Engineer: The surface to be covered is a helix, a neighbouring strand and the loop between them on Ribonuclease P protein component 2, from Candidatus Woesearchaeota archaeon. The binder is a 121-residue nanobody, numbered sequentially rather than by an antibody scheme.

Target: MRRETEEGKFSMKKIMPSLREKNRYIAYTIKTSKALNEKNAKKAMYDEIVRKLGELEAAKASLLILDDFKEGKGIIKVNNKYKDKVISALMLINELEGSNVNIETQGVSGTIKKLRRKFTN

Starting binder: QVQLQESGGGLVQPGGSLRLSCAASGRLSSRYASSWFRQAPGKEREFVAVANWSKGNKFYADSVQGRFTVSRDDAKNTVYLQMNSLKPEDTAVYYCAIKEWGSGGGSNLYWGQGTQVTVSA

Folding the sequences together gives this model.
């Protein structure tokens, strides 16, 4: 019996996916009563996350603030093993650039496409 | 201004359990998150657990996953940390933090004064 898409035909496309680091994408919002420069806000948020995690842990997290940031909304890319630590760091941020803020996690996904579709709505 | 009071700490043997309480003195908004941190002598404060009660997300540090559980009682303005299977390494002062927010942007972050937990044979 032949199976067209099953393992009997070997598949080397995803060989050993368990050996690759898995990424997660965190959708966040920054809300404030004062205007924030989006570029400066991203930088300040990155620095606060690193400060709360420490430089070594932040390096292991492969933390990247993506270019999707606009109107206080954005996406963070992170190693899955550090997803929860980054979410916790975001929860503790109440000030960026001297302005009082609230940062909320809106969603987490293994694929950025799904998150972008859901987040932009 | 909300004030937080932790209670429920004490001396317990390894393998034992304790439940910490964090009572808020004022009315919280319907949108808040609570977290627990701990600090052992000579060490930096470390994350233990966080819950976003608006979204229902909960996250735990790896060192306490499966042993500690967060919960709340809104009628009493109180959040809890249930600590089971305690180990000497859990010895620390435990701090409660609550961040609340509204629809207008910004947030308020409150900290308790801490309660001592000692796990000793």
């Amino acid at each position: 019996m032949r199976r067209e898409t099953e393992e009997g035909k070997f598949s080397m496309k995803k060989i050993m996916p368990s050996l690759r680091e898995k990424n997660r994408y965190i959708a966040y919002t920054i809300k404030t009563s004062k205007a924030l420069n989006e570029k400066n806000a991203k930088k300040a948020m990155y620095d606060e996350i690193v400060r709360k995690l420490g430089e070594l842990e932040a390096a292991k997290a492969s933390l990247l603030i993506l270019d999707d940031f606009k109107e206080g909304k954005g996406i963070i890319k992170v190693n899955n093993k550090y997803k929860d630590k980054v979410i916790s760091a975001l929860m503790l941020i109440n000030e960026l650039e001297g302005s009082n803020v609230n940062i909320e996690t809106q969603g987490v996904s293994g694929t950025i496409k799904k998150l972008r579709r859901k987040f932009t709505n | 201004q909300v004030q937080l009071q932790e209670s429920g700490g004490g001396l317990v043997q390894p393998g034992g359990s304790l439940r910490l309480s964090c009572a808020a003195s004022g009315r919280l908004s319907s949108r808040y998150a609570s977290s627990w941190f701990r600090q052992a002598p000579g060490k930096e404060r470390e994350f233990v657990a966080v819950a976003n009660w608006s979204k229902g997300n909960k996250f735990y540090a790896d060192s306490v996953q499966g042993r500690f559980t967060v919960s709340r009682d809104d009628a009493k303005n109180t959040v809890y940390l249930q600590m089971n299977s305690l180990k000497p390494e859990d010895t620390a002062v435990y701090y409660c933090a609550i961040k609340e927010w509204g629809s207008g942007g910004g947030s308020n972050l409150y900290w308790g004064q801490g309660t001592q937990v000692t796990v000793s044979a």

How do they meet?

Analyst: All structures and effects here come from computational prediction, and real binding may differ. Binder S35, F37, F47, V50 and F59 rest on the target helix. In CDR3, K99 lies against target M91 and hydrogen bonds to the target's backbone and its N102, while W101, S107 and L109 meet the strand and loop. This design is the first incumbent, the best so far, from which each candidate is made.

Engineer: What impact does S107→I have on binding strength?

Analyst: Predicted strength falls sharply. The serine hydrogen bonds to the backbone of target V101, touches N102, and bonds to N100 through its own backbone. With isoleucine, the binder has no reliable placement. This version of CDR3 may depend on the serine's hydroxyl.

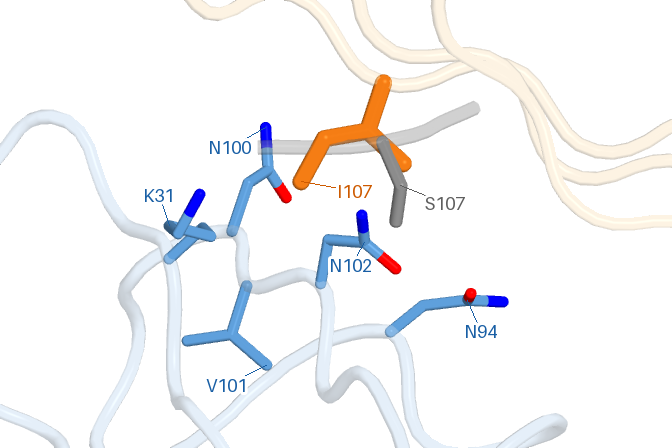
S107→I is shown with the old side chain gray, the new one orange, and target residues, including N100, V101 and N102, blue. Here and below, any dashes link polar atoms that lie close in one sampled model; the text counts only contacts that most of the models share.

Engineer: Is L109→F a favourable change?

Analyst: No, it is predicted to be strongly unfavourable. This CDR3 leucine leans on target N94. A rigid aromatic ring may fit poorly there, though the complex is too uncertain to show a clash.

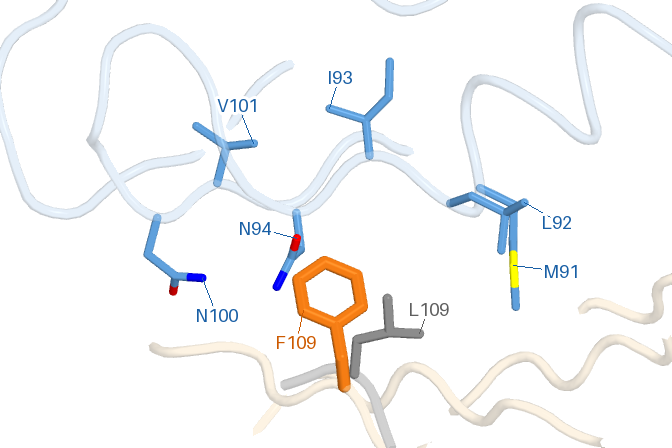
L109→F is overlaid on the earlier pose beside target M91, L92 and N94.

Engineer: Is binding preserved, improved or reduced following G106→Q?

Analyst: Reduced, in the prediction. The CDR3 glycine only grazes target K31, T32 and N100 through N102, and glutamine leaves the docking uncertain. A side chain may alter how the loop turns.

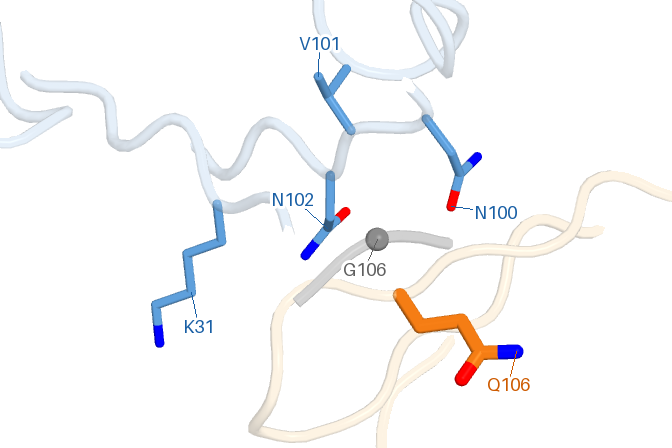
G106→Q is superimposed on the earlier pose near target K31, N100 and N102.

Engineer: Does S35→R/G105→A/G106→P sacrifice binding strength?

Analyst: Yes, a large loss is expected. S35 in CDR1 sits against target M91, while both CDR3 glycines skim the target. No dependable pose emerges. Arginine could crowd the helix, or alanine and proline could restrict the loop, but their effects cannot be separated.

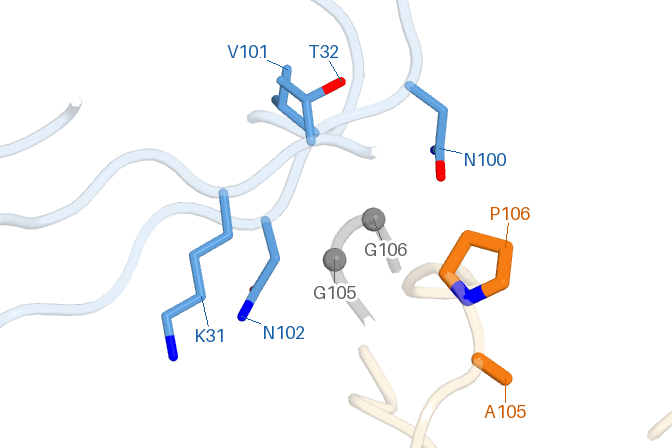
G105→A/G106→P is laid onto the earlier pose near target K31, T32 and N100.

Engineer: What is the impact of S107→N?

Analyst: Computed binding strength drops steeply. Asparagine is polar, like serine, yet gives no trustworthy arrangement against target N100 and V101. Its longer amide may be unable to reproduce the hydroxyl's bonding geometry.

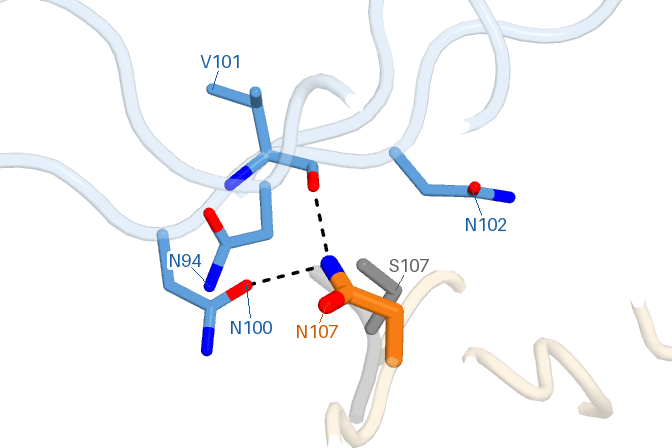
S107→N appears beside target N94, N100, V101 and N102.

Engineer: Could you say whether G106→K is favourable?

Analyst: It is modelled as unfavourable. Glycine's glancing contacts give way to an unsettled complex, as with glutamine. Adding a long, positive side chain here is evidently no sure gain.

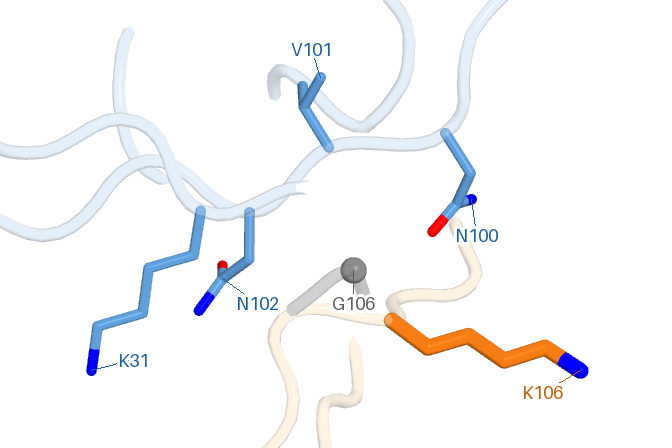
G106→K is shown near target K31, N100, V101 and N102.

Engineer: Does S107→G leave binding preserved, improved or reduced?

Analyst: Greatly reduced, by prediction. Glycine removes the hydroxyl that reaches the backbone of target V101, and the binder's position becomes doubtful. Excess bulk therefore cannot explain every loss at this site.

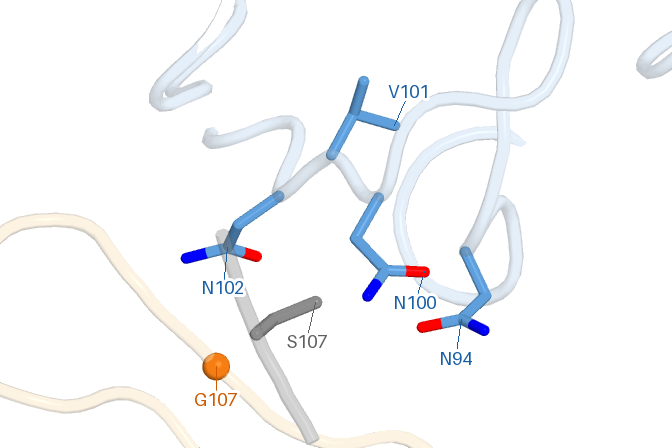
S107→G is drawn with target N94, N100, V101 and N102.

Engineer: Does S107→Y cost binding strength?

Analyst: Yes, the predicted cost is large. Tyrosine has a hydroxyl, but carries it far from the main chain, probably too far to replace serine's bond to target V101. Its own contacts are unresolved, and the starting design remains the incumbent.

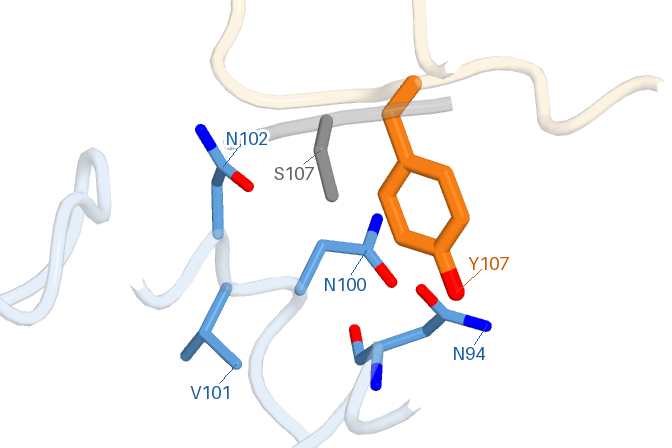
S107→Y appears alongside target N94, N100, V101 and N102.

Engineer: Identify the impact of W101→R/G106→R/S107→I.

Analyst: Predicted binding strength increases greatly, and this candidate becomes the incumbent. Binder W101 lies against target N102 and E104 and hydrogen bonds to the latter, whereas R101 has no lasting contact. R106 now rests on target N100. I107 keeps the backbone bond to N100 and packs along target N100, V101 and N102. In CDR2, N57 gains a hydrogen bond to target Q106, and F59 also meets that residue.

Since S107→I alone is strongly disfavoured, its effect depends on its neighbours. One or both arginines may reshape the loop so that hydrophobic packing can replace the hydroxyl's bond.

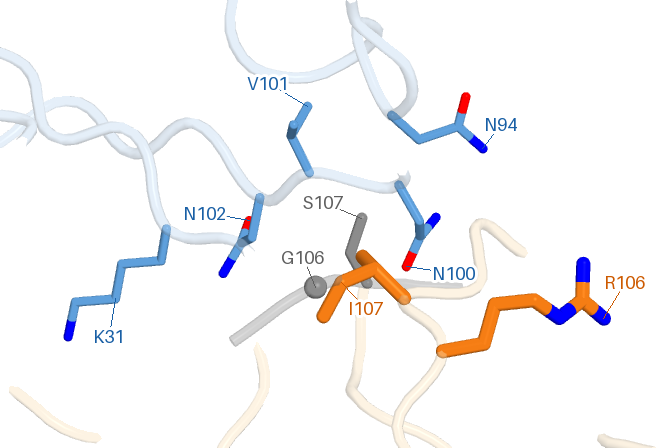
G106→R/S107→I is shown with target K31, N94, N100, V101 and N102.

Engineer: Is I107→S favourable with both arginines in place?

Analyst: No, it is computed to be highly unfavourable. Without isoleucine's packing along target N100 through N102, no convincing pose remains. This isolates a need for I107 over serine in the new loop, reversing the starting preference.

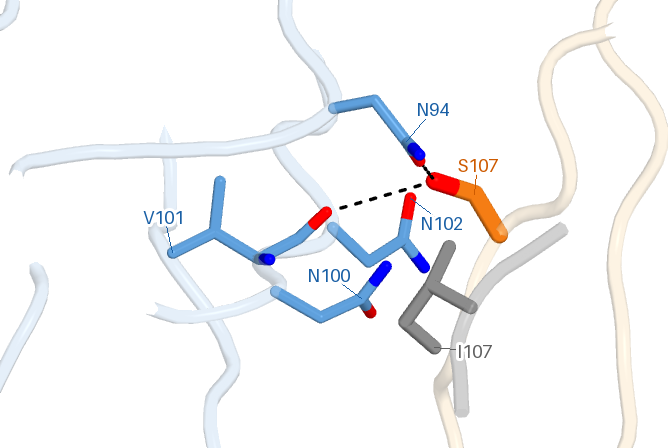
I107→S is drawn beside target N94, N100, V101 and N102.

Engineer: Is binding preserved, improved or reduced after N52→P/G105→T/I107→V?

Analyst: Reduced, as modelled. In CDR2, proline gives up N52's hydrogen bond to target E104. Binder T105 reaches target S33, but the shorter V107 loses the contact with target N102 and the backbone bond to N100, and R106 also comes off N100. Binder W53 gains target N102, while N57 shifts its bond to the backbone of target Q106. The losses may outweigh the gains, but no single substitution can be blamed.

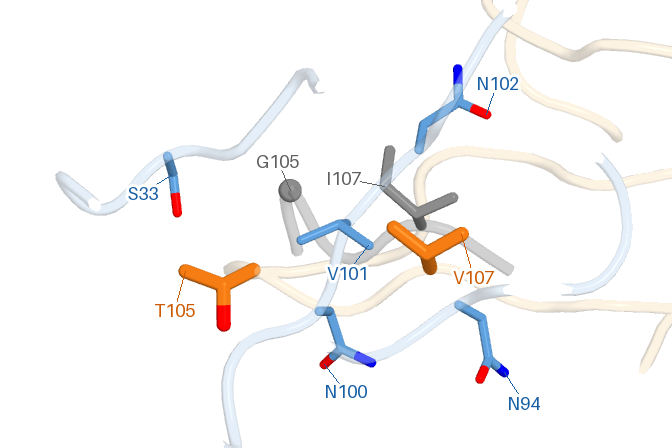
G105→T/I107→V appears with target S33, N100, V101 and N102.

Engineer: Does L109→M sacrifice strength?

Analyst: Yes, weaker binding is predicted. In this incumbent the leucine sits against target L92, which methionine merely brushes. Target M91 also changes partners, losing packing from binder A33, S35 and K99 and gaining it from F37 and F47. Leucine's compact, branched shape may seat the binder better than either flexible methionine or bulky phenylalanine.

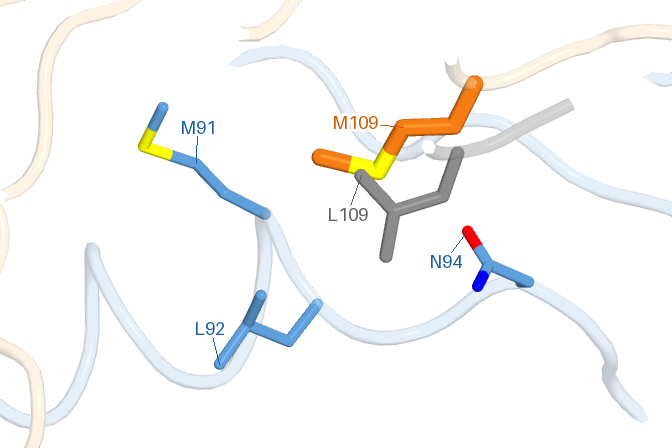
L109→M is shown near target M91, L92 and N94.

Engineer: How does R31→I/K55→R/I107→S affect binding strength?

Analyst: It is expected to decrease sharply. R31 in CDR1 has no stable target contact, K55 in CDR2 hardly reaches target Q106, and the candidate cannot be placed reliably. I107→S alone causes a large predicted loss, so little can be learned about the other two.

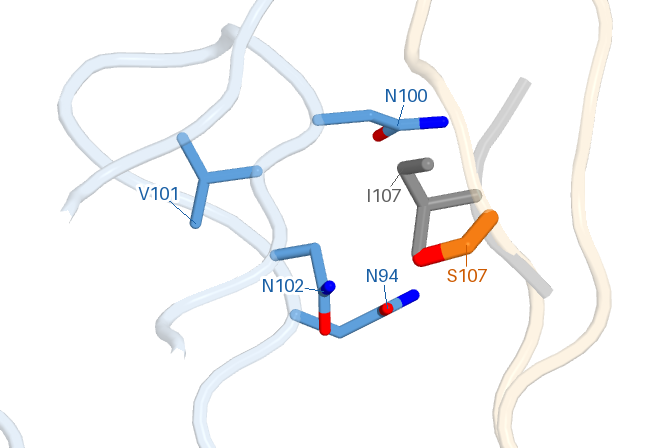
I107→S is pictured with target N94, N100, V101 and N102.

Engineer: Is R106→L favourable for binding?

Analyst: No, the prediction is strongly unfavourable. Leucine contacts target N100 just as arginine does, although binder L109 loses its hold on target L92. Those contacts hardly explain so large a drop. Arginine's reach or charge may matter in this loop.

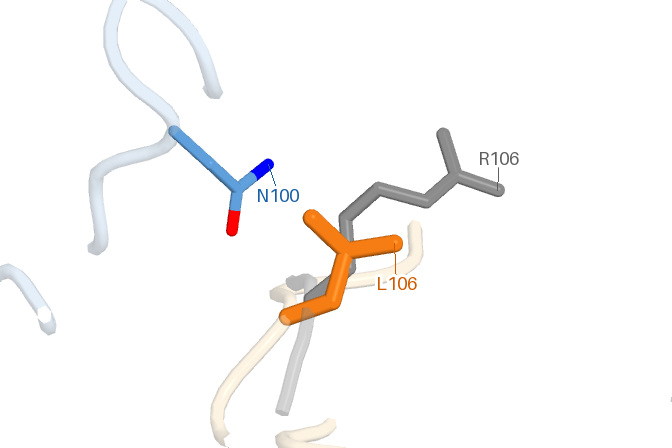
R106→L is drawn next to target N100.

Engineer: Following Y32→L, is binding preserved, improved or reduced?

Analyst: Improved, by prediction, so L32 joins the incumbent. The CDR1 tyrosine has no consistent target contact, while leucine settles against target N102, perhaps because it fits more easily beside the strand. Backbone hydrogen bonds form from binder Y60 to target K83 and from binder G105 to target N100. I107 reaches target N94 but loses its backbone bond to N100, and R106 and L109 release target N100 and L92, respectively. The benefit may come from this wider adjustment as well as from the new leucine contact.

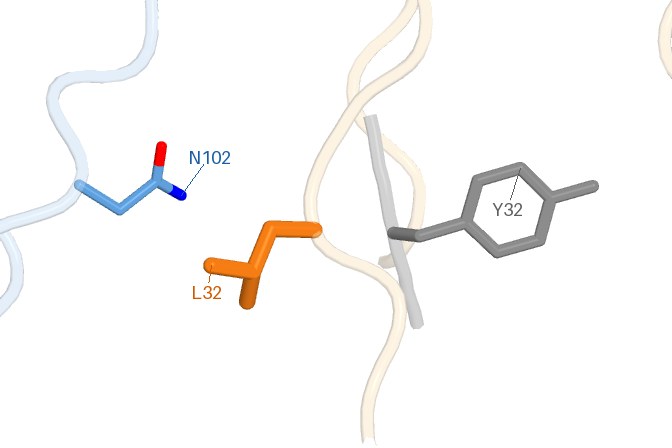
Y32→L appears beside target N102.

Engineer: Does R106→D give up binding strength?

Analyst: Yes, a great deal in the prediction. Arginine now only skims target N100, and aspartate actually hydrogen bonds to it. However, the backbone bonds from binder Y60 and G105 both disappear. Together with the leucine result, this suggests that R106 supports the binding arrangement beyond its direct contact.

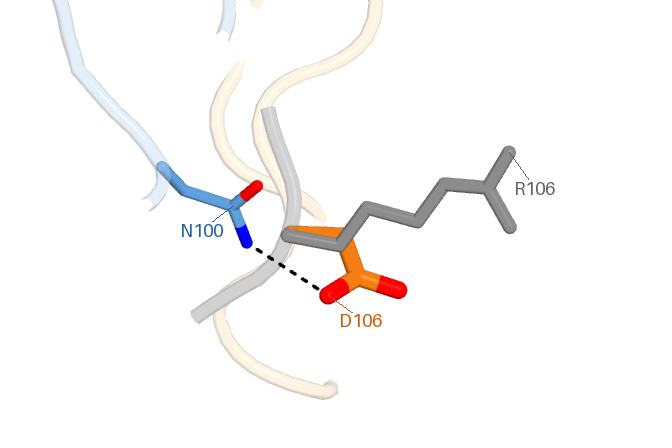
R106→D is shown beside target N100.

Engineer: What impact does L32→Y/S35→R/S54→Y have?

Analyst: Modelled binding strength decreases greatly. The candidate replaces the leucine touching target N102, puts arginine where serine meets target M91, and enlarges a CDR2 residue at the fringe of target K31 and E104. Its pose is uncertain. Both candidates containing S35→R fare badly, which is consistent with crowding at M91, but neither isolates it.

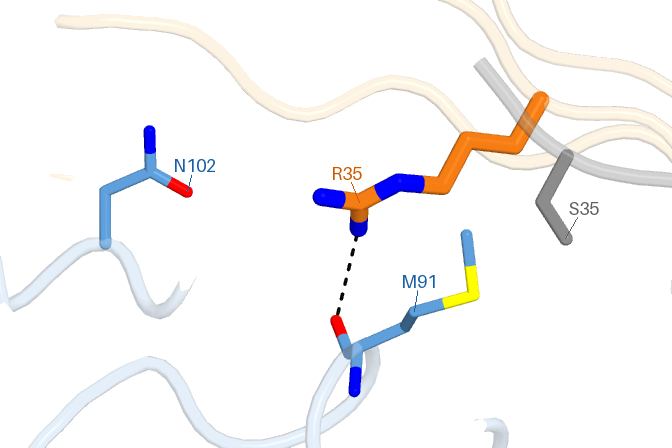
S35→R is drawn with target M91 and N102.

Engineer: Would K99→L be a favourable change?

Analyst: No, it is predicted to be very unfavourable. In the incumbent, this lysine lies along target M91 and hydrogen bonds to target N102 and the backbones of M91 and I93. Leucine yields no credible pose. It offers hydrocarbon but lacks the amino group that probably anchors lysine at the end of the helix.

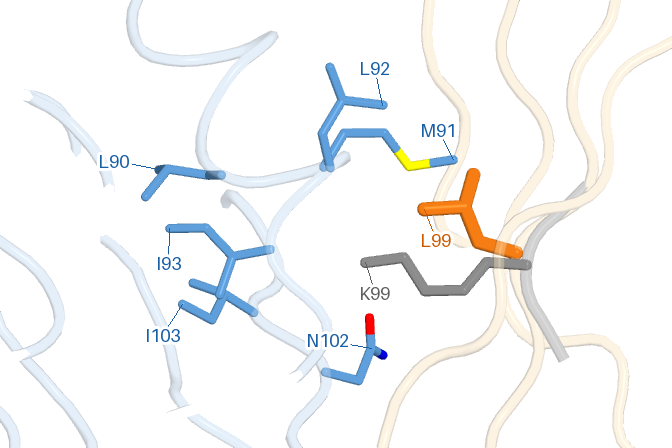
K99→L is overlaid on the earlier pose near target M91, I93 and N102.

Engineer: Which design is best overall?

Analyst: The one carrying Y32→L/W101→R/G106→R/S107→I. It is predicted to bind far better than the start, with a confidently modelled interface.

Final binder: QVQLQESGGGLVQPGGSLRLSCAASGRLSSRLASSWFRQAPGKEREFVAVANWSKGNKFYADSVQGRFTVSRDDAKNTVYLQMNSLKPEDTAVYYCAIKERGSGGRINLYWGQGTQVTVSA

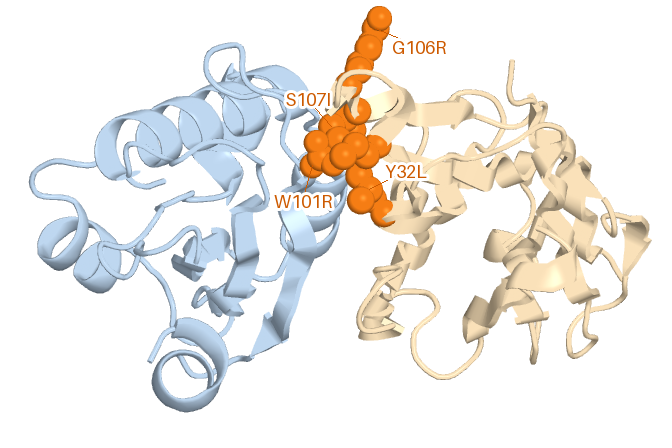
The whole final complex shows the target in pale blue and the binder in pale orange, with side chains that differ from the start as orange spheres.

Engineer: What does this target want from a binder?

Analyst: The predictions favour a largely nonpolar cover for the helix, with small binder residues A33, S35 and V50 around target M91, and aromatic F37, F47 and W111 over the stretch containing target S88 and L92. Polar N52 and N57 hydrogen bond to the target strand, F59 lies along it, and binder D62 forms a salt bridge with target K83, though close to the like-charged D84. These roles rest on the modelled structure, as none of those positions is changed alone.

Single substitutions give firmer support for lysine at binder position 99, reaching the target backbone, and for leucine at 32, against target N102. Leucine also beats the alternatives tried at 109. Beside target N100, the predictions favour arginine at 106 with isoleucine at 107, in a loop that also carries R101, whose own contribution is unknown.

They argue against leucine or aspartate at 106, against removing the amino group at 99 and, less certainly, against arginine at 35. They also discourage choosing residue 107 in isolation, since serine suits the starting loop and isoleucine suits the one with both arginines.